Tuning a nanobody against a sigma-70 region 4 domain protein

The starting design is a 125-residue nanobody that lays all three CDR loops against a mostly helical face of its target, a bacterial RNA polymerase sigma-70 region 4 domain-containing protein. Every structure and binding effect described here is a computational prediction, with nothing measured.

Target sequence: MDEKQFQLLMEELTKIRNLLILNASKVGATSPEISKTINVSDSRVRQILTATGGKKKKALPNNQEPGN

Starting nanobody: EVQLVESGGGLVQPGGSLRLSCAASGFIISLATIAWFRQAPGKEREGVSGIDNQIGTTYYADSVKGRFTISSDNAKNTVYLQMNSLRPEDTAVYYCARAHSEDDVDPLSDDKGYWGKGTLVTVSS

Numbering runs sequentially along each chain, without an antibody scheme. In CDR1, Ile28, Ser30 and Leu31 cover the target's first helix from Phe6 to Thr14. In CDR2, Asp52 forms a salt bridge with target Arg44, Gln54 hydrogen-bonds to target Arg17, Asn18 and Arg44, and Ile55 and Tyr59 meet target Ala51 and Gln47, respectively. In CDR3, Glu102 pairs with both arginines, Asp103 hydrogen-bonds to target Ser41, and Val105 rests on target Ser43, Arg44 and Gln47.

Each candidate makes substitutions in the template, the best nanobody so far, and is compared with it. The template carries on unchanged unless a candidate improves on it.

1. E102D shortens the CDR3 glutamate that bridges target Arg17 and Arg44. The predicted consequence is weakened binding. No reliable pose emerges. Aspartate keeps the charge but is one methylene shorter, so reach probably matters here.

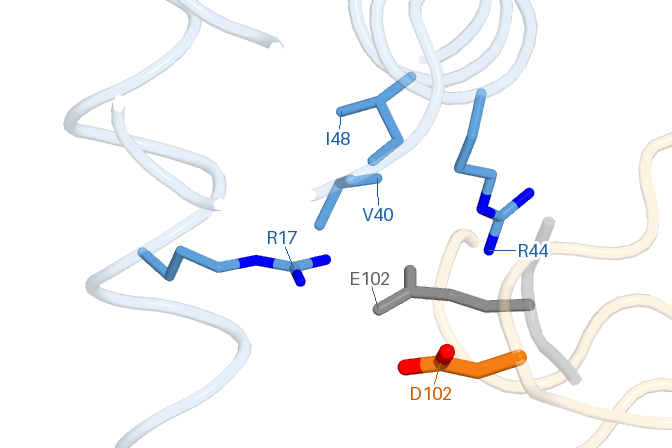
E102D overlaid on the template's pose near target Arg17 and Arg44, with the old side chain gray, the new one orange and target residues blue. Only one of the repeated predictions is pictured each time, with dashes for its possible hydrogen bonds; only those that persist from model to model count as bonds in the text.

2. I29V trims a CDR1 residue with no stable target contact. Once it is introduced, the modelled interaction strengthens, and this becomes the template. Val29 makes no steady contact either, but neighboring Ile28 now packs against target Met10, perhaps because the loop settles differently.

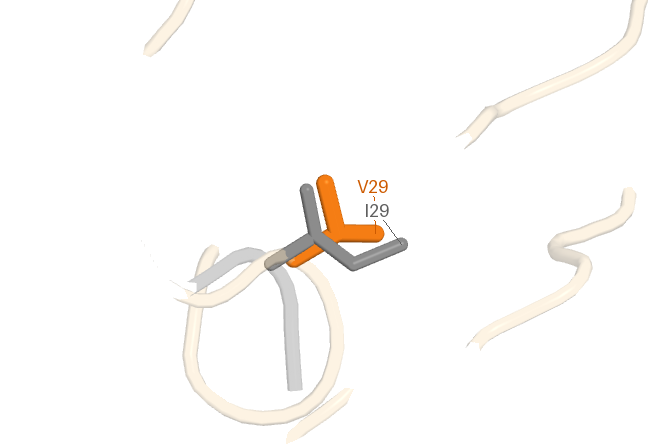
I29V, with no target residue near enough to draw.

3. I28F enlarges the residue lying on target Gln7 and Met10, while G56S and T57V change CDR2 positions without lasting contacts. Incorporating them is predicted to boost affinity, and all three enter the template. Phe28 covers target Glu3, Phe6 and Gln7, Val57 grazes target Ala51, and Ser56 stays clear. Binder Ser30 gains a hydrogen bond to target Gln7, while Leu31 loses target Thr14 and Gln54 its bond to target Asn18. The broad ring plausibly suits this helix surface, though the gain belongs to the set.

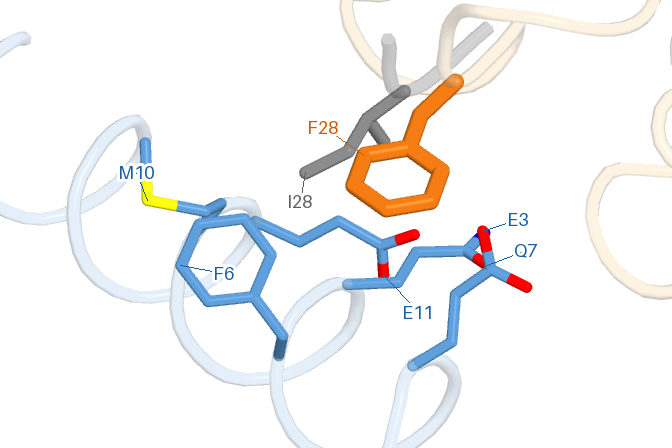
I28F beside target Glu3, Phe6, Gln7, Met10 and Glu11.

4. N53G in CDR2 joins A99H and H100R in CDR3, all at positions without steady target contact. Under these substitutions, predicted affinity hardly moves, so the template stays. The new residues find no partners. The hydrogen bond from binder Ser30 to target Gln7 and the one from the Glu102 backbone to target Arg44 drop out at little apparent cost.

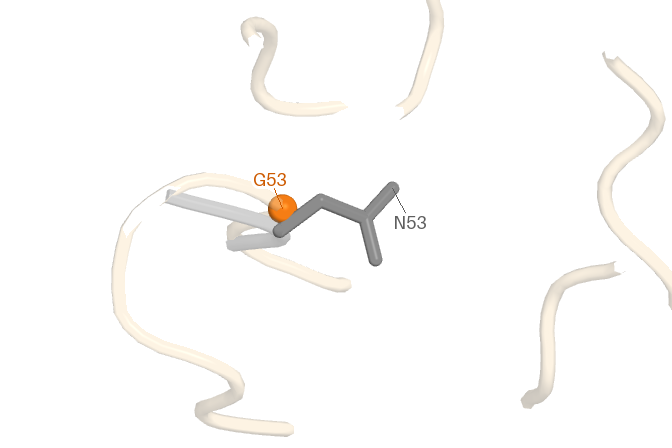
N53G, with no target residue in drawing range.

5. Q54G, I55P and S56L rewrite a stretch of CDR2. Gln54 touches target Thr14 and hydrogen-bonds to Arg17 and Arg44, Ile55 by now lies against target Gln47, Ile48 and Ala51, and Ser56 has no partner. Predicted affinity goes down sharply. The model finds no dependable pose. Glycine removes the bonding amide and proline constrains the backbone, either of which could unseat the loop.

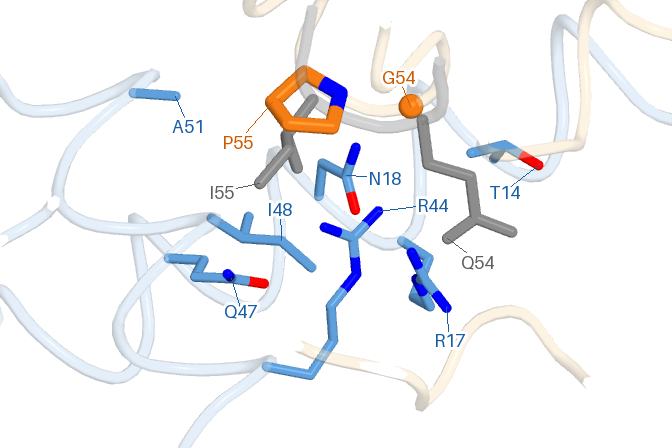
I55P and Q54G near target Thr14, Arg17, Arg44, Gln47, Ile48 and Ala51.

6. D52N, Q54A and Y59F alter the binder's salt bridge to target Arg44, its amide bonded to target Arg17 and Arg44, and its hydrogen bond to target Gln47. The computed consequence is greatly weakened binding. The pose is uncertain. A charge, an amide and a hydroxyl vanish together, likely leaving polar target groups unsatisfied.

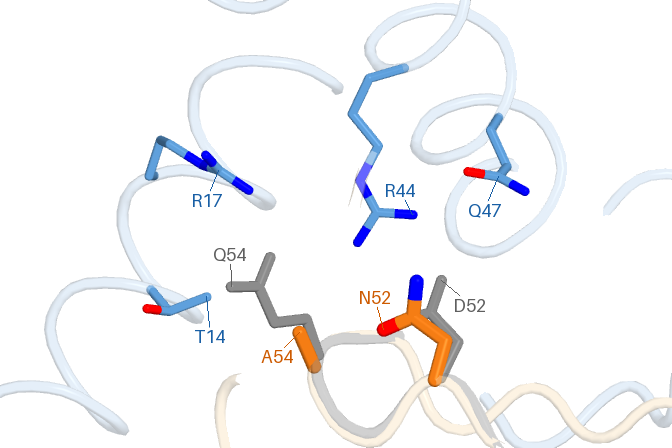
Q54A and D52N overlaid on the template's pose, with target Thr14, Arg17, Arg44 and Gln47.

7. Q54Y and E102F put rings in place of two partners of target Arg17 and Arg44, and T58H changes a CDR2 residue without steady contact. Once they are introduced, the predicted interaction weakens severely. No convincing pose remains. Aromatic rings can stack on arginine, but here they probably cannot replace an amide and a carboxylate.

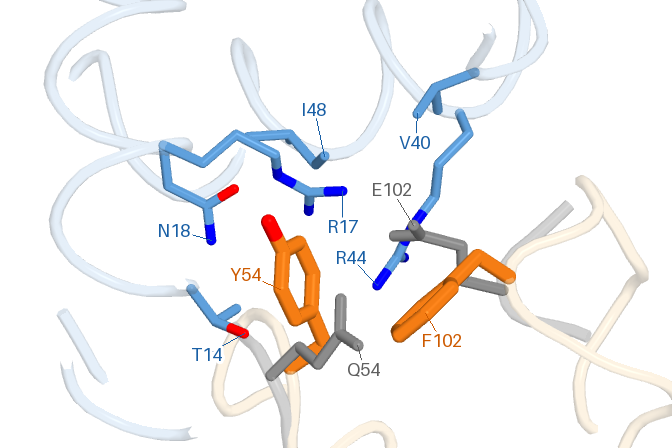
E102F and Q54Y superimposed on the template's pose near target Thr14, Arg17, Asn18 and Arg44.

8. I55L reshapes the residue on target Gln47, Ile48 and Ala51, E102D again shortens the arginines' partner, and L108F changes a noncontacting CDR3 position. Incorporating them is expected to reduce affinity. Leu55 keeps its neighbors and adds target Arg44, while Phe108 stays unengaged. Asp102 only brushes that arginine, its salt bridges gone, and binder Asp103 loses a hydrogen bond to target Ser41. This fits the idea that aspartate falls short at 102.

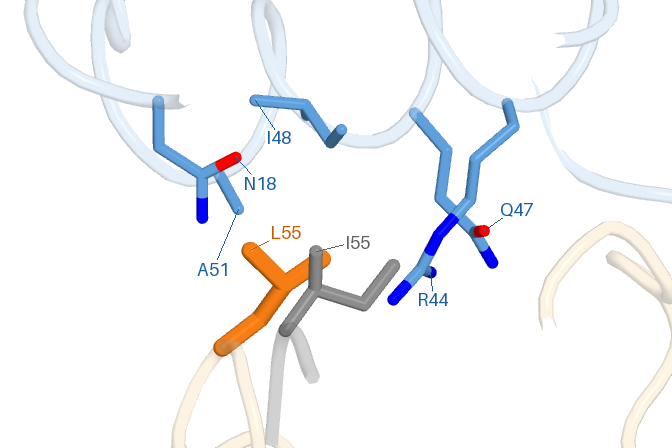
I55L among target Asn18, Arg44, Gln47, Ile48 and Ala51.

9. Y59W replaces a hydrogen-bond partner of target Gln47, V105R replaces the valine on target Ser43, Arg44 and Gln47, and L108F returns at its noncontacting position. Under this combination, modelled affinity moves steeply downward. Trp59 merely skims target Asn63, Arg105 scarcely reaches target Gln47, and Phe108 makes no steady contact. Binder Glu102 loses its packing and salt bridge with target Arg44. A long cation may be unwelcome beside that arginine, though its effect is not isolated.

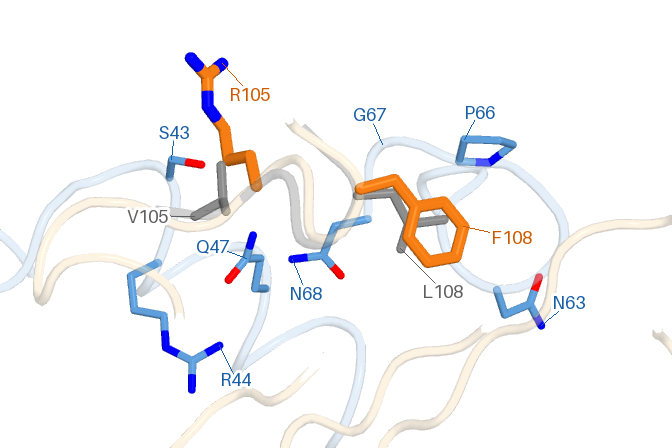
V105R and L108F with target Ser43, Arg44, Gln47, Asn63 and Pro66 through Asn68.

10. A99H, on its own, enlarges a CDR3 residue with no steady target contact. Predicted affinity goes down. His99 gains no partner, but the pose shifts, breaking hydrogen bonds from binder Tyr59 to target Gln47, from the Glu102 backbone to target Arg44, and from Asp103 to the target Ser41 backbone. Histidine may disturb the loop's base, although candidate 4 tolerates it, so its neighbors seem to matter.

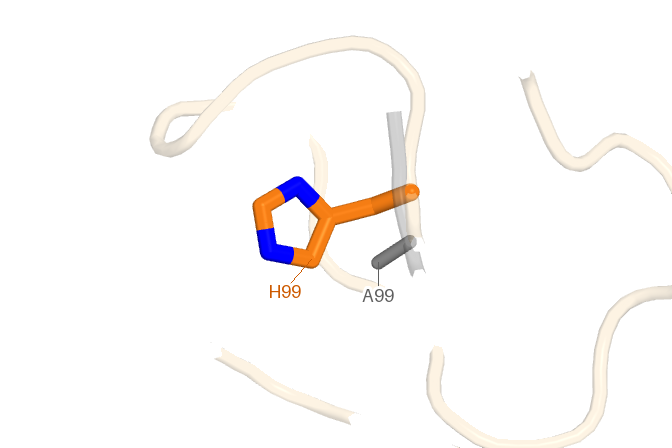
A99H, with no target residue close enough to show.

11. F28S, L31Q and I55Q make three hydrophobic residues polar. Phe28 covers target Glu3, Phe6 and Gln7, Leu31 sits on target Met10 and Glu11, and Ile55 on target Gln47, Ile48 and Ala51. The predicted consequence is much weaker binding. The complex has no trustworthy pose, plausibly because nonpolar packing is lost on both helices at once.

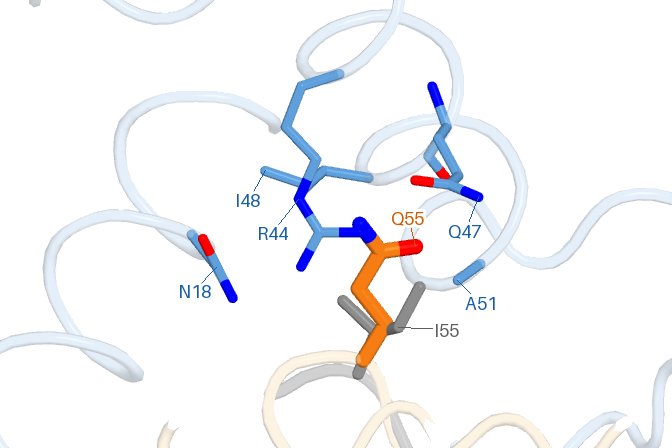
I55Q overlaid on the template's pose, with target Asn18, Arg44, Gln47, Ile48 and Ala51.

12. L31V shortens the residue on target Met10 and Glu11, while S56D and L108H alter positions without steady contacts. Once they are introduced, the computed interaction weakens. Val31 keeps both partners, and Asp56 and His108 find none, but the pose shifts. Binder Phe28 gains target Met10, and Gln54 gains a backbone hydrogen bond with target Asn18. Meanwhile, binder Ser30, Tyr59 and Glu102 lose their polar links to target Gln7, Gln47 and Arg44, respectively, which seems a poor trade.

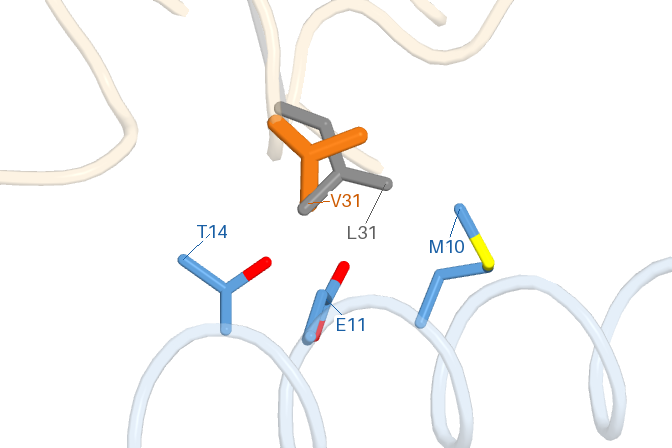
L31V beside target Met10, Glu11 and Thr14.

13. D52N, alone this time, neutralizes the CDR2 aspartate paired with target Arg44. Incorporating it is predicted to reduce affinity drastically. No credible pose is found. Asparagine is nearly the same shape, so the missing charge is the likely cause, and it could be enough to explain candidate 6.

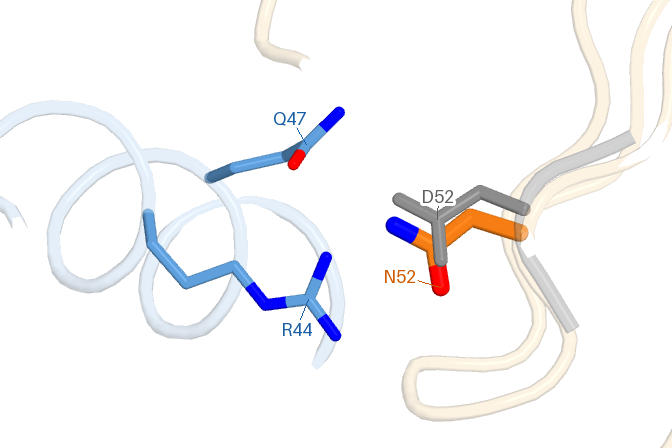
D52N next to target Arg44 and Gln47.

14. N53G, by itself, removes a CDR2 side chain with no lasting target contact. Under it, expected affinity stays about level, and the template is retained. Gly53 has no partner either. Target Gln7 trades its hydrogen bond with binder Ser30 for a backbone hydrogen bond involving framework Asn74, apparently an even exchange.

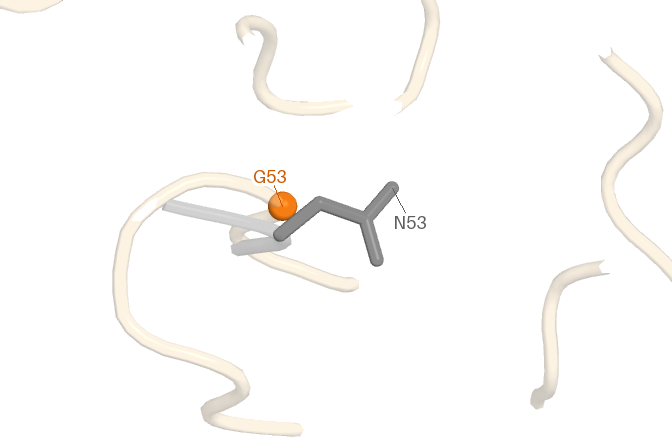
N53G, with no target residue near enough to appear.

15. D110L swaps an acid for a hydrophobe at a CDR3 position without steady target contact. Predicted affinity stays roughly the same, and the substitution is not carried forward. The pose shifts, but Leu110 remains unengaged. Unlike Asp52, this acid has no target partner, which probably makes it dispensable.

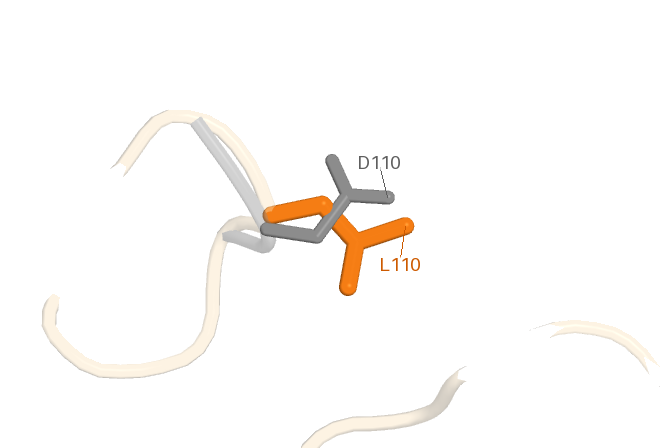
D110L, with no target residue within drawing distance.

16. F28N replaces the ring on target Glu3, Phe6 and Gln7, D103T changes the hydrogen-bond partner of target Ser41, and V105I enlarges the valine on target Ser43, Arg44 and Gln47. The modelled consequence is severely weakened binding. No pose can be trusted. CDR1 packing and CDR3 bonding may both suffer, but their shares cannot be separated.

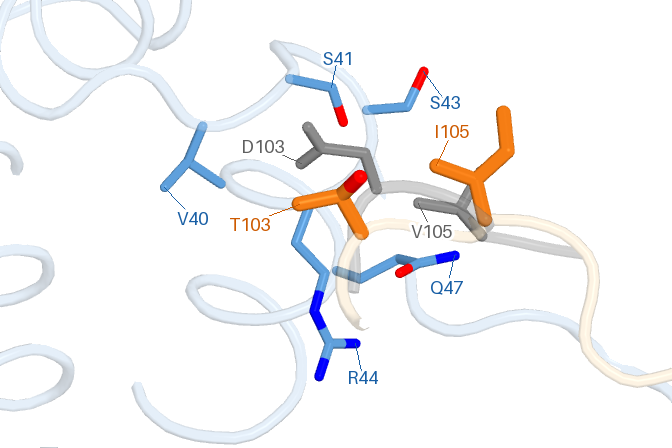
V105I and D103T with target Val40, Ser41, Ser43, Arg44 and Gln47.

17. F28D puts an acid in place of that same ring, Y59F removes the hydroxyl from a partner of target Gln47, and L108T alters a noncontacting residue. Once they are introduced, the predicted interaction weakens greatly. The placement is again uncertain. Aspartate offers little packing surface and could be repelled by target Glu3, while the lost hydroxyl may add to the cost.

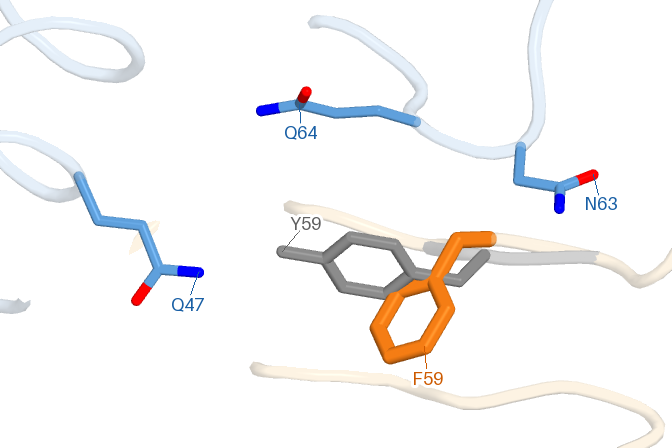
Y59F superimposed on the template's pose, with target Gln47, Asn63 and Gln64.

18. F28L exchanges the ring on target Glu3, Phe6 and Gln7 for an aliphatic side chain. Incorporating it is expected to reduce affinity sharply. Leu28 keeps only target Gln7. Binder Leu31 regains target Thr14, but Ser30 loses its bond to target Gln7. Hydrophobicity alone seems insufficient, and since the similarly sized isoleucine serves in earlier templates, shape probably matters as well as area.

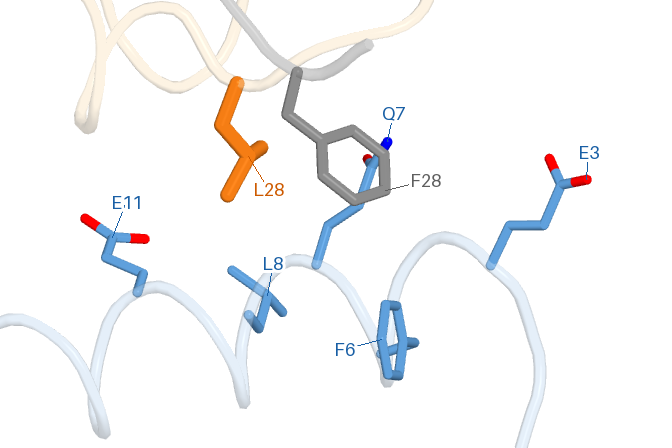
F28L near target Glu3, Phe6, Gln7, Leu8 and Glu11.

19. I34V, N53G and P107V change one residue in each CDR, none in steady contact with the target. Under these substitutions, predicted affinity moves upward, giving a new template. None of the new residues makes a steady contact. Target Gln7 again switches from binder Ser30 to Asn74, while binder Ile55 loses target Ile48 and Val105 its backbone hydrogen bond to target Gln47. The contacts do not explain the gain. N53G alone is neutral, so the valines or the combination may help by reshaping the loops.

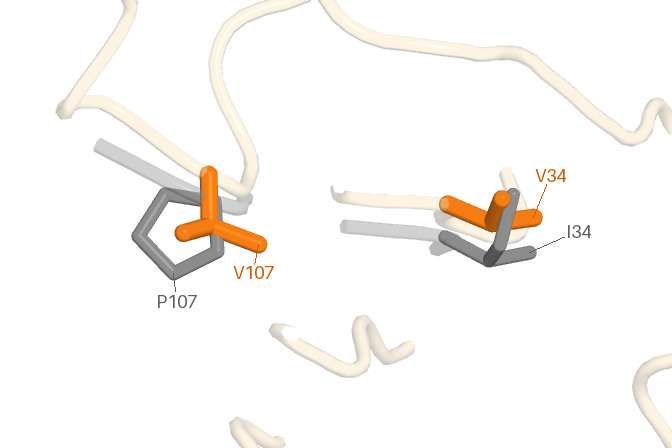
P107V and I34V, with no target residue close enough to draw.

Candidate 19 is the best design overall, carrying I28F, I29V, I34V, N53G, G56S, T57V and P107V. It is predicted to bind far better than the starting nanobody, with moderate confidence in the modelled interface.

Final nanobody: EVQLVESGGGLVQPGGSLRLSCAASGFFVSLATVAWFRQAPGKEREGVSGIDGQISVTYYADSVKGRFTISSDNAKNTVYLQMNSLRPEDTAVYYCARAHSEDDVDVLSDDKGYWGKGTLVTVSS

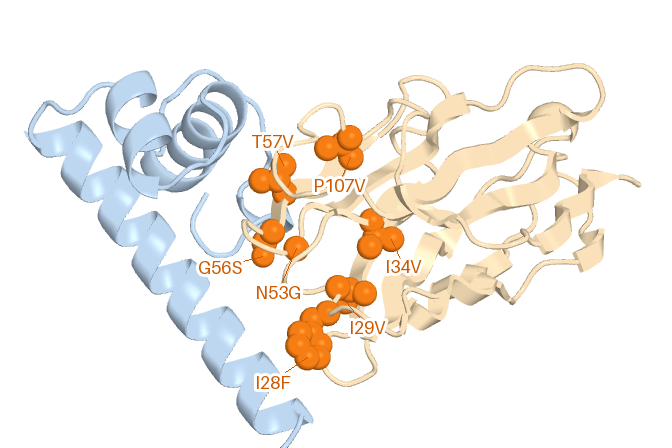
The final complex, with the target pale blue, the binder pale orange and side chains that differ from the start as orange spheres.

Against this target, the predictions favor acids and an amide around its Arg17 and Arg44: a charged Asp52, a full-length Glu102 and a hydrogen-bonding Gln54. On the target's first helix, they favor an aromatic Phe28 over Glu3, Phe6 and Gln7, with binder Leu31 on Met10 and Ser30 bonded to Glu11. Single substitutions support binder positions 28, 52 and 102 most directly.

With evidence only from combined substitutions, the predictions also favor keeping a hydrophobe at binder position 55 for target Ala51, Tyr59 for target Gln47, Asp103 for target Ser41, and a compact Val105 against target Ser43 and Arg44. They argue against neutralizing or shortening the acids that meet the arginines, putting leucine or polar residues at 28, and introducing histidine alone at 99. The room for predicted improvement appears to lie largely in loop positions just off the interface, with the polar core left intact.